Mutations in a nanobody against a Neisseria acetyltransferase

The target was a GNAT-family acetyltransferase from Neisseria: MPEVIHYPERRRFQIDINGLEAGYISYTEHNGSWDVDHTEVSPNFRNQGIARMLVDALTAYAEAHGIPLTASCDYAARFIG

The starting nanobody, numbered sequentially rather than by an antibody scheme, was: EVQLVESGGGLVEAGGSLRLSCVASGLIFSSHLVAWFRQVPGQEREFVSHILARSGSTYYADSVKGRFTISRDNAKNAMYLQMNELKPDDTAVYYCAALLVTDFPDGRTVFYYFWGQGTQVTVSS

All structures and effects described here were predicted by computation, and none was measured.

1. In the Ser55Thr mutant, predicted recognition of the target was about equal to that of the starting design. Ser55, in the binder's CDR2, hydrogen-bonded to the target's helical Glu63 through both its backbone and its hydroxyl. Threonine preserved this arrangement and added some close contact with the glutamate, while the binder's Trp115 came against the target's Met1. The extra methyl group seemed to be accommodated without much benefit, and the starting sequence remained the working design.

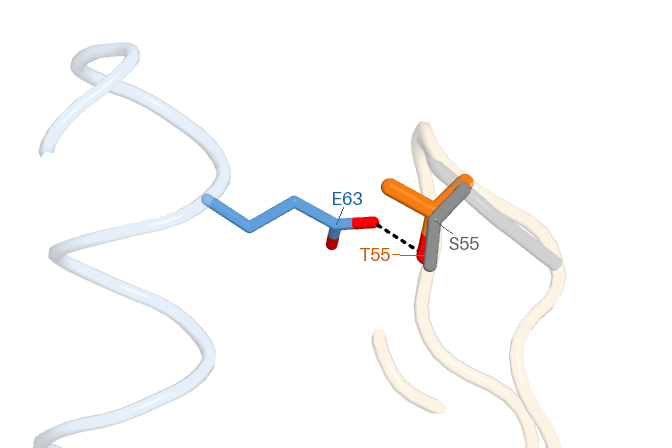
Ser55Thr beside the target's Glu63, with the old side chain in gray, the new one in orange and target residues in blue. Only one of the repeated predictions is pictured each time, with dashes for its possible hydrogen bonds; only those that persist from model to model count as bonds in the text.

2. Predicted affinity after Leu33Phe was essentially unchanged. Leu33, in CDR1, rested against Asp56 of the target helix, and the larger ring kept that contact while reaching Thr59 and Ala60. A few other binder side chains gained contacts along the helix, but hydrogen bonds were lost from the binder's His50, Ser55 and Tyr59 to the target's Asp56, Glu63 and Phe79 backbone, respectively. Added packing and lost polar interactions may have cancelled out. Leucine stayed.

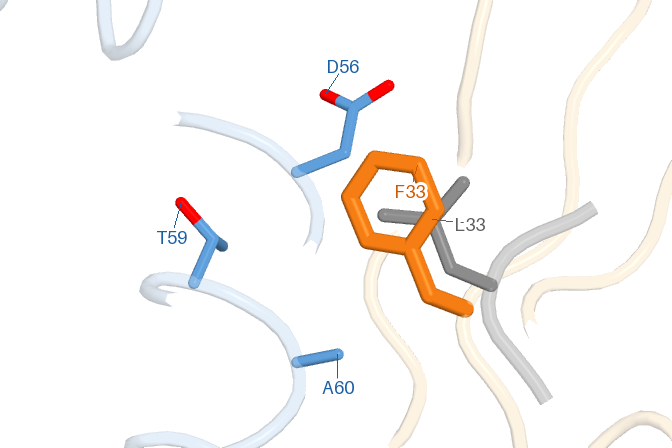
Leu33Phe with the target's Asp56, Thr59 and Ala60.

3. Tyr113Asn, in the binder's CDR3, greatly weakened predicted binding. The tyrosine had laid its ring against the target's Met53 and hydrogen-bonded to Asp56. With asparagine, the nanobody could not be placed reliably on the target, so there were no new contacts to interpret. Asparagine can donate a hydrogen bond too, but it probably lacked the reach and the flat surface needed here. The mutation was dropped.

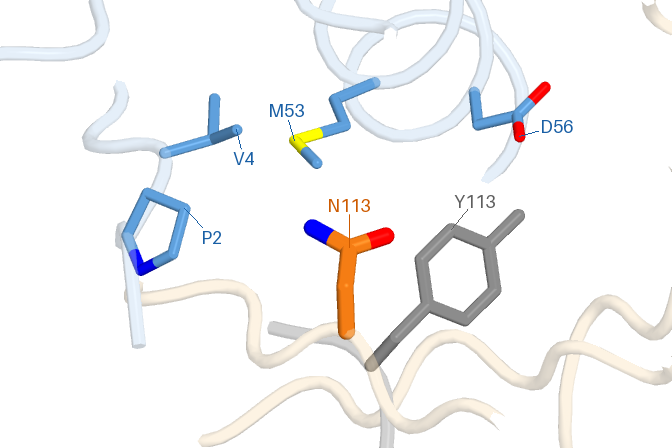
Tyr113Asn with the target's Pro2, Val4, Met53 and Asp56.

4. When Arg54His was made in CDR2, modelled binding stayed roughly where it was. The arginine side chain had hydrogen-bonded to the target backbone at Glu63 and Ala64. Histidine gave up those bonds but lay against both residues, and the bond from the binder's own backbone to Glu63 survived. That suggested the main chain at this position mattered more than the guanidinium group. The working design kept arginine.

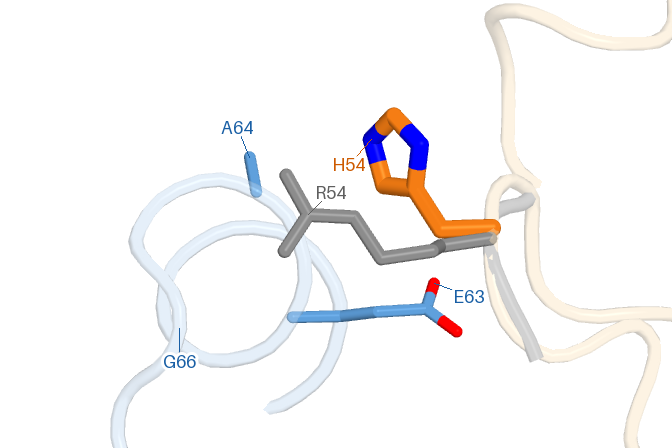
Arg54His near the target's Glu63, Ala64 and Gly66.

5. With Phe111Ser and Tyr113Gly together, the binder was predicted to hold the target far less tightly. Phe111, in CDR3, had paired its backbone with the target's strand at Val4, while its ring sat among Val4, Phe13, Ala57 and Tyr61, between strands and helix. Tyr113 had supplied the Met53 and Asp56 contacts. Without the two rings, no dependable binding mode emerged. Losing so much hydrophobic surface was a likely cause, although the damage could not be divided between the mutations. Neither was kept.

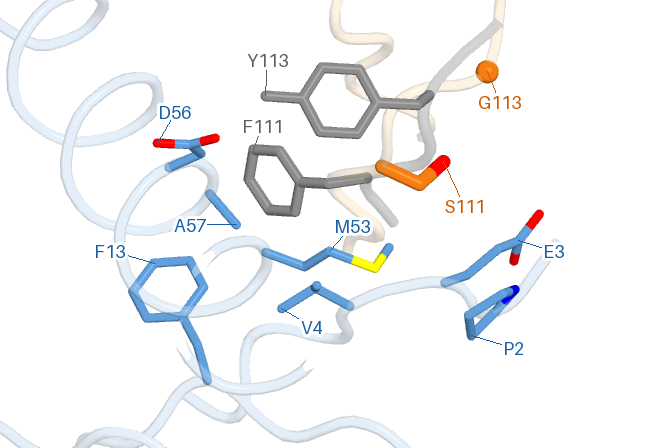
Phe111Ser and Tyr113Gly with target residues including Val4, Phe13, Met53, Asp56 and Ala57.

6. Once Tyr112Leu was in the sequence, computed affinity was much the same. This CDR3 residue lay against Met1 and Glu3 in the target's N-terminal loop, and leucine touched both as tyrosine had. The binder also picked up contacts from Tyr113 to the target's Asp56 and from Trp115 to Met1. Position 112 apparently needed neither a ring nor a hydroxyl, but with no gain the working design was left alone.

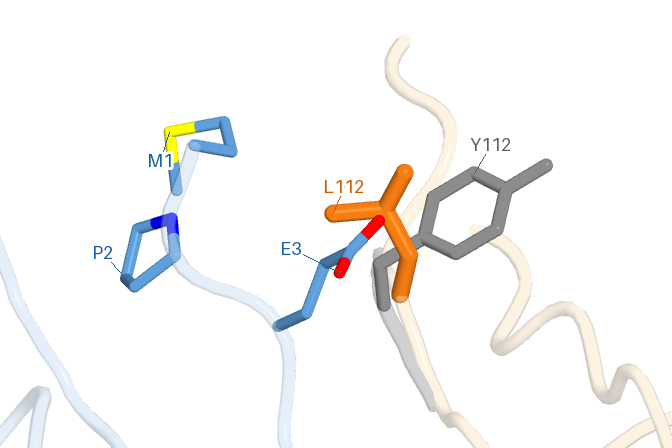
Tyr112Leu beside the target's Met1, Pro2 and Glu3.

7. In the Tyr113Trp mutant, predicted recognition was much poorer than in the working design. Tryptophan still touched the target's Asp56, but the hydrogen bond to it and the contact with Met53 were gone. Elsewhere, the binder's Leu99 came away from Asp56, and Tyr59 lost its bond to the target's Phe79 backbone. Aromatic character alone was evidently not enough: with both a smaller and a larger replacement faring badly, the site seemed to suit tyrosine's particular shape and hydroxyl position. Tyrosine was retained.

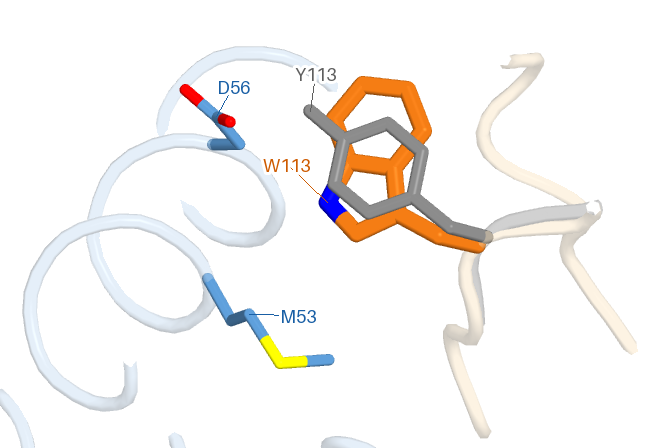
Tyr113Trp with the target's Met53 and Asp56.

8. Expected affinity after Ala53Asp and Tyr113Asn was sharply reduced. Ala53, in CDR2, had hydrogen-bonded through its backbone to the target's Glu63, and Tyr113 had engaged Met53 and Asp56. The double mutant gave no trustworthy model of the complex. An aspartate close to Glu63 could be repulsive, but Tyr113Asn had already produced this result alone, so little could be concluded about position 53. Both mutations were discarded.

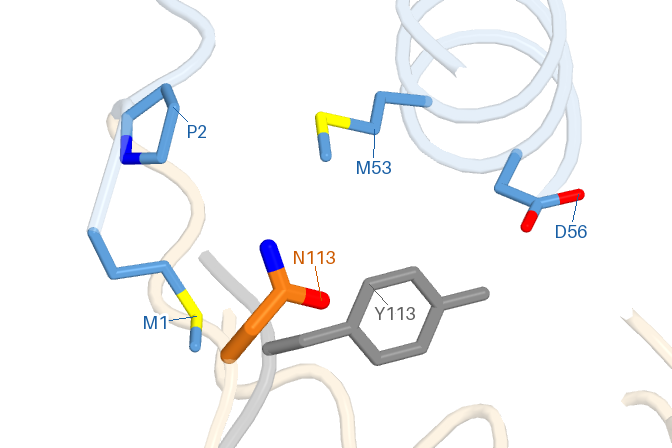
Tyr113Asn, one mutation of the pair, with the target's Met1, Pro2, Met53 and Asp56.

9. Leu52Asn and Arg54Tyr, both in CDR2, weakened modelled binding severely. Leu52 had leaned on the target's Glu63, whereas the shorter, polar asparagine only grazed Thr59 and Glu63. Tyr54 behaved much as histidine had, keeping the main-chain bond to Glu63 and lying against Glu63 and Ala64 without arginine's side-chain bonds. Since that pattern had been tolerated, the loss of leucine's packing was the stronger suspect, though neither mutation was tested alone. The pair was not carried forward.

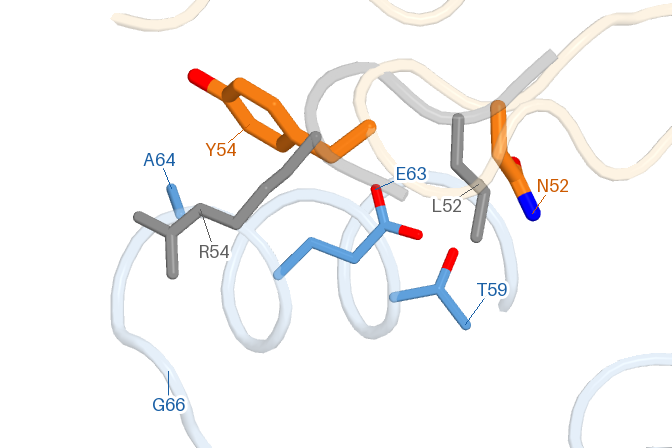
Leu52Asn and Arg54Tyr with the target's Thr59, Glu63, Ala64 and Gly66.

10. When Leu33Ile was introduced, predicted binding fell steeply. Isoleucine touched the target's Ala60 but no longer reached Asp56, which both leucine and phenylalanine had contacted. Isoleucine branches at the beta carbon, one atom nearer the backbone than those two, and may therefore have presented the wrong shape to the helix. Even so, this modest shift in contacts did not fully explain so large a drop. Leu33 remained.

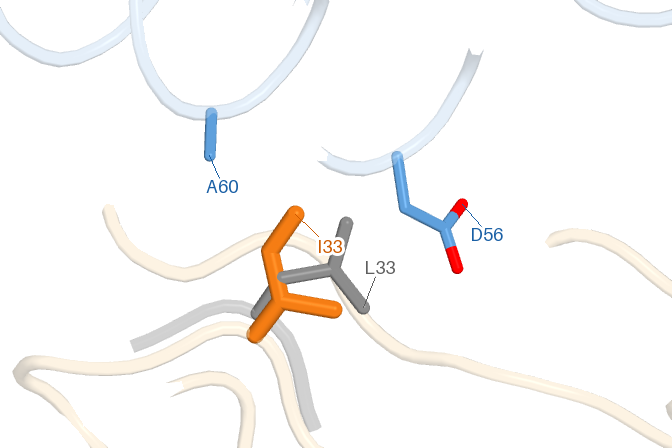
Leu33Ile with the target's Asp56 and Ala60.

11. With Gly56Pro and Tyr112Asp, the binder was expected to bind less well. The binder's Gly56, in CDR2, had only brushed the target's Glu63, and proline made no consistent contact. Asp112 stayed against the target's Glu3 but lost the Met1 contact and brought one negative charge close to another. Repulsion was a plausible cause, although proline might also have strained a loop where glycine had allowed flexibility. Neither mutation was adopted.

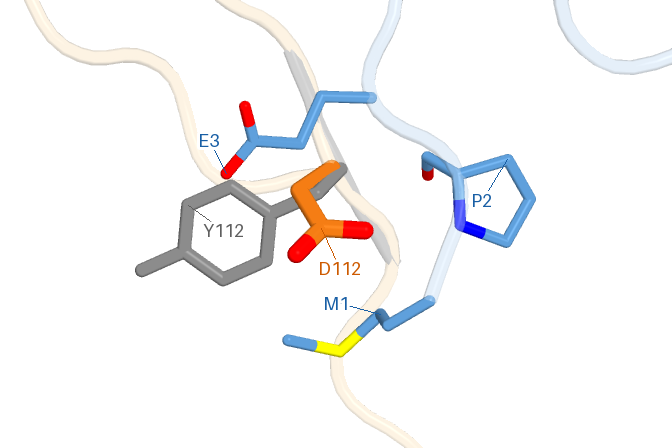
Tyr112Asp, one mutation of the pair, beside the target's Met1, Pro2 and Glu3.

12. Once Tyr59Gln was in place, predicted affinity was higher. Tyr59, in CDR2, had lain against the target's Phe79 and hydrogen-bonded to its backbone. Glutamine did both and also formed a hydrogen bond to the target's Arg52. Its flexible amide, which can both donate and accept, seemed well suited to bridging the two sites. The binder's Trp115 gained contact with the target's Met1, and the Arg54 side chain lost its bond to the Glu63 backbone. This mutant became the working design.

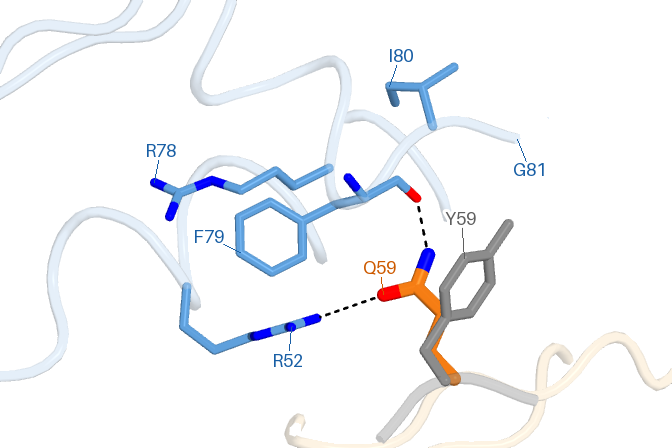
Tyr59Gln with the target's Arg52 and residues Arg78 to Gly81.

13. In the Val110Lys and Tyr112Lys double mutant, predicted recognition improved over the working design. Both CDR3 positions had been in contact with the target's Glu3. Lys110 kept that contact, added a salt bridge to the glutamate and extended along Ile5, while Lys112 simply lay against Glu3. Nearby, the binder's Arg108 gained contact with the target's Tyr7 and a salt bridge to Glu9. Positive charge appeared to complement this acidic stretch, though the mutant did not separate the two contributions. Both lysines joined Gln59 in the working design.

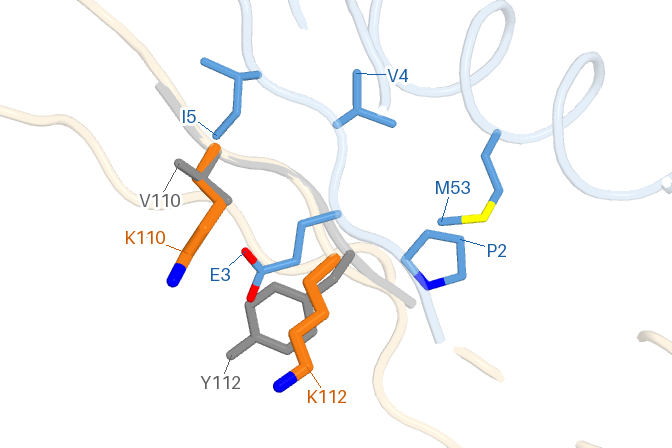
Val110Lys and Tyr112Lys with target residues including Glu3, Val4 and Ile5.

14. Computed affinity after Lys112Ser was about unchanged. Lysine had rested against the target's Glu3, whereas serine made only glancing contact with Pro2 and Glu3. Since both length and charge could be removed at little cost, position 112 looked peripheral, and the preceding gain probably owed more to Lys110. The working design kept Lys112.

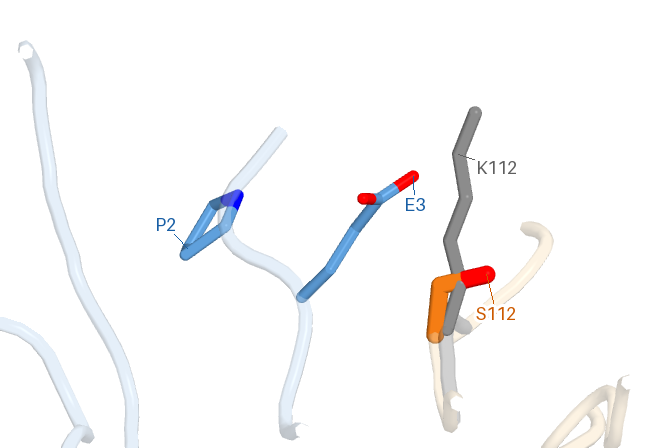
Lys112Ser beside the target's Pro2 and Glu3.

15. When Gly107Asn and Phe111Val were made in CDR3, modelled binding went down a great deal. Asn107 made firmer contact with the target's Pro8 than glycine had. Val111 kept the backbone pairing with Val4, but its side chain reached only Ala57, leaving Val4, Phe13 and Tyr61. The binder's Lys110 also lost its packing against Glu3, and new contacts from Val101 to the target's Ala60 and Tyr61 and from Asp103 to His65 did not compensate. An underfilled hydrophobic pocket was the likeliest explanation, though replacing the glycine may have contributed. Both mutations were rejected.

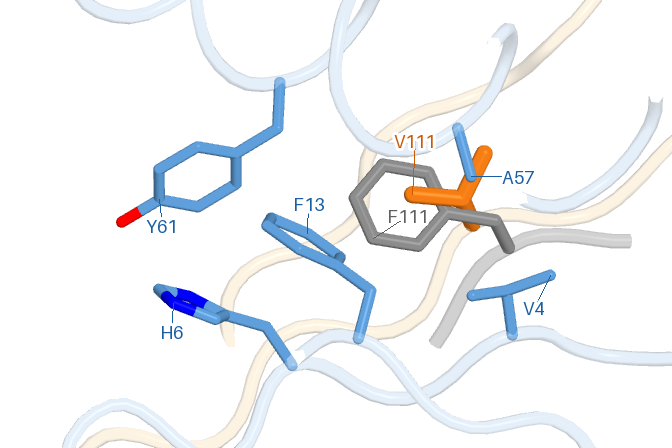
Phe111Val, one mutation of the pair, with the target's Val4, His6, Phe13, Ala57 and Tyr61.

16. With Lys110Arg and Lys112Arg, the binder was predicted to bind about as before. Arg110 still lay along the target's Glu3 and Ile5 but no longer formed the salt bridge, which Arg112 now made with Glu3 instead. The glutamate thus kept a positive partner, and apparently either position could supply it. The lysines stayed in the working design.

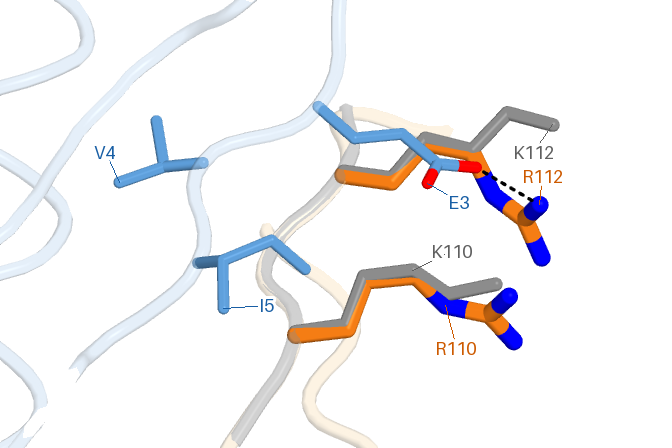
Lys110Arg and Lys112Arg with the target's Glu3, Val4 and Ile5.

17. Once Ser55Asp and Phe111Met were in the sequence, expected affinity was much lower. Asp55 kept the main-chain bond to the target's Glu63, but replaced serine's side-chain hydrogen bond with a negative charge next to the glutamate. Met111 preserved the strand pairing and the contacts with Val4, Phe13 and Ala57, but did not reach Tyr61. Charge repulsion, a less complete fit in the pocket, or both could have been responsible. Neither mutation was kept.

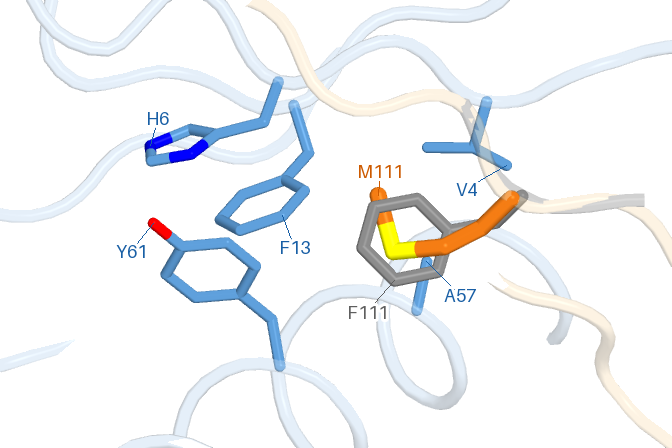
Phe111Met, one mutation of the pair, with the target's Val4, His6, Phe13, Ala57 and Tyr61.

The best design overall carried Tyr59Gln, Val110Lys and Tyr112Lys. It had a confidently modelled interface and was predicted to bind better than the starting nanobody. Its sequence was: EVQLVESGGGLVEAGGSLRLSCVASGLIFSSHLVAWFRQVPGQEREFVSHILARSGSTQYADSVKGRFTISRDNAKNAMYLQMNELKPDDTAVYYCAALLVTDFPDGRTKFKYFWGQGTQVTVSS

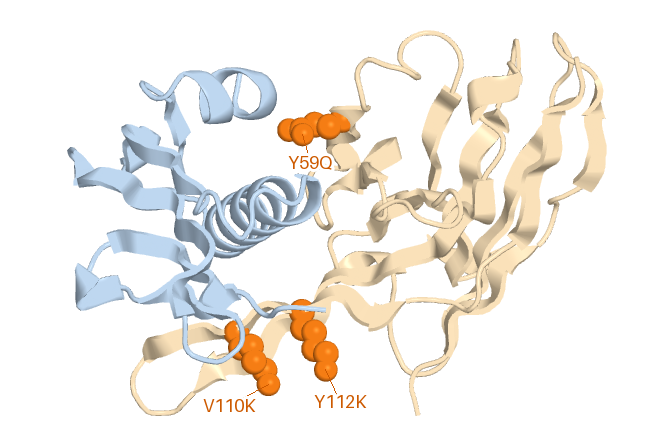
The whole final complex, with the target in pale blue, the binder in pale orange and the side chains that differ from the start as orange spheres.

For this target, the predictions favored a CDR3 that paired its backbone with the strand at Val4 and His6, through binder residues 109 and 111, and presented aromatic side chains at 111 and 113. Phe111 filled the pocket formed by the target's Val4, Phe13, Ala57 and Tyr61, and every mutant that replaced it fared badly, although each carried a second mutation. Tyr113 hydrogen-bonded to the target's Asp56, and neither asparagine nor tryptophan could stand in for it.

Along the helix, the models favored leucine or phenylalanine at binder position 33, probably leucine at 52, and a small hydroxyl side chain at 55, where CDR2 surrounded the target's Glu63. The predicted gains came with glutamine at 59, linking the target's Arg52 and Phe79, and with a long basic side chain at 110 beside Glu3. Positions 54 and 112 allowed some variety. The changes to avoid, on this evidence, were replacing Tyr113, shrinking Phe111, putting isoleucine at 33 and, less certainly, placing acidic side chains next to the target's Glu3 or Glu63.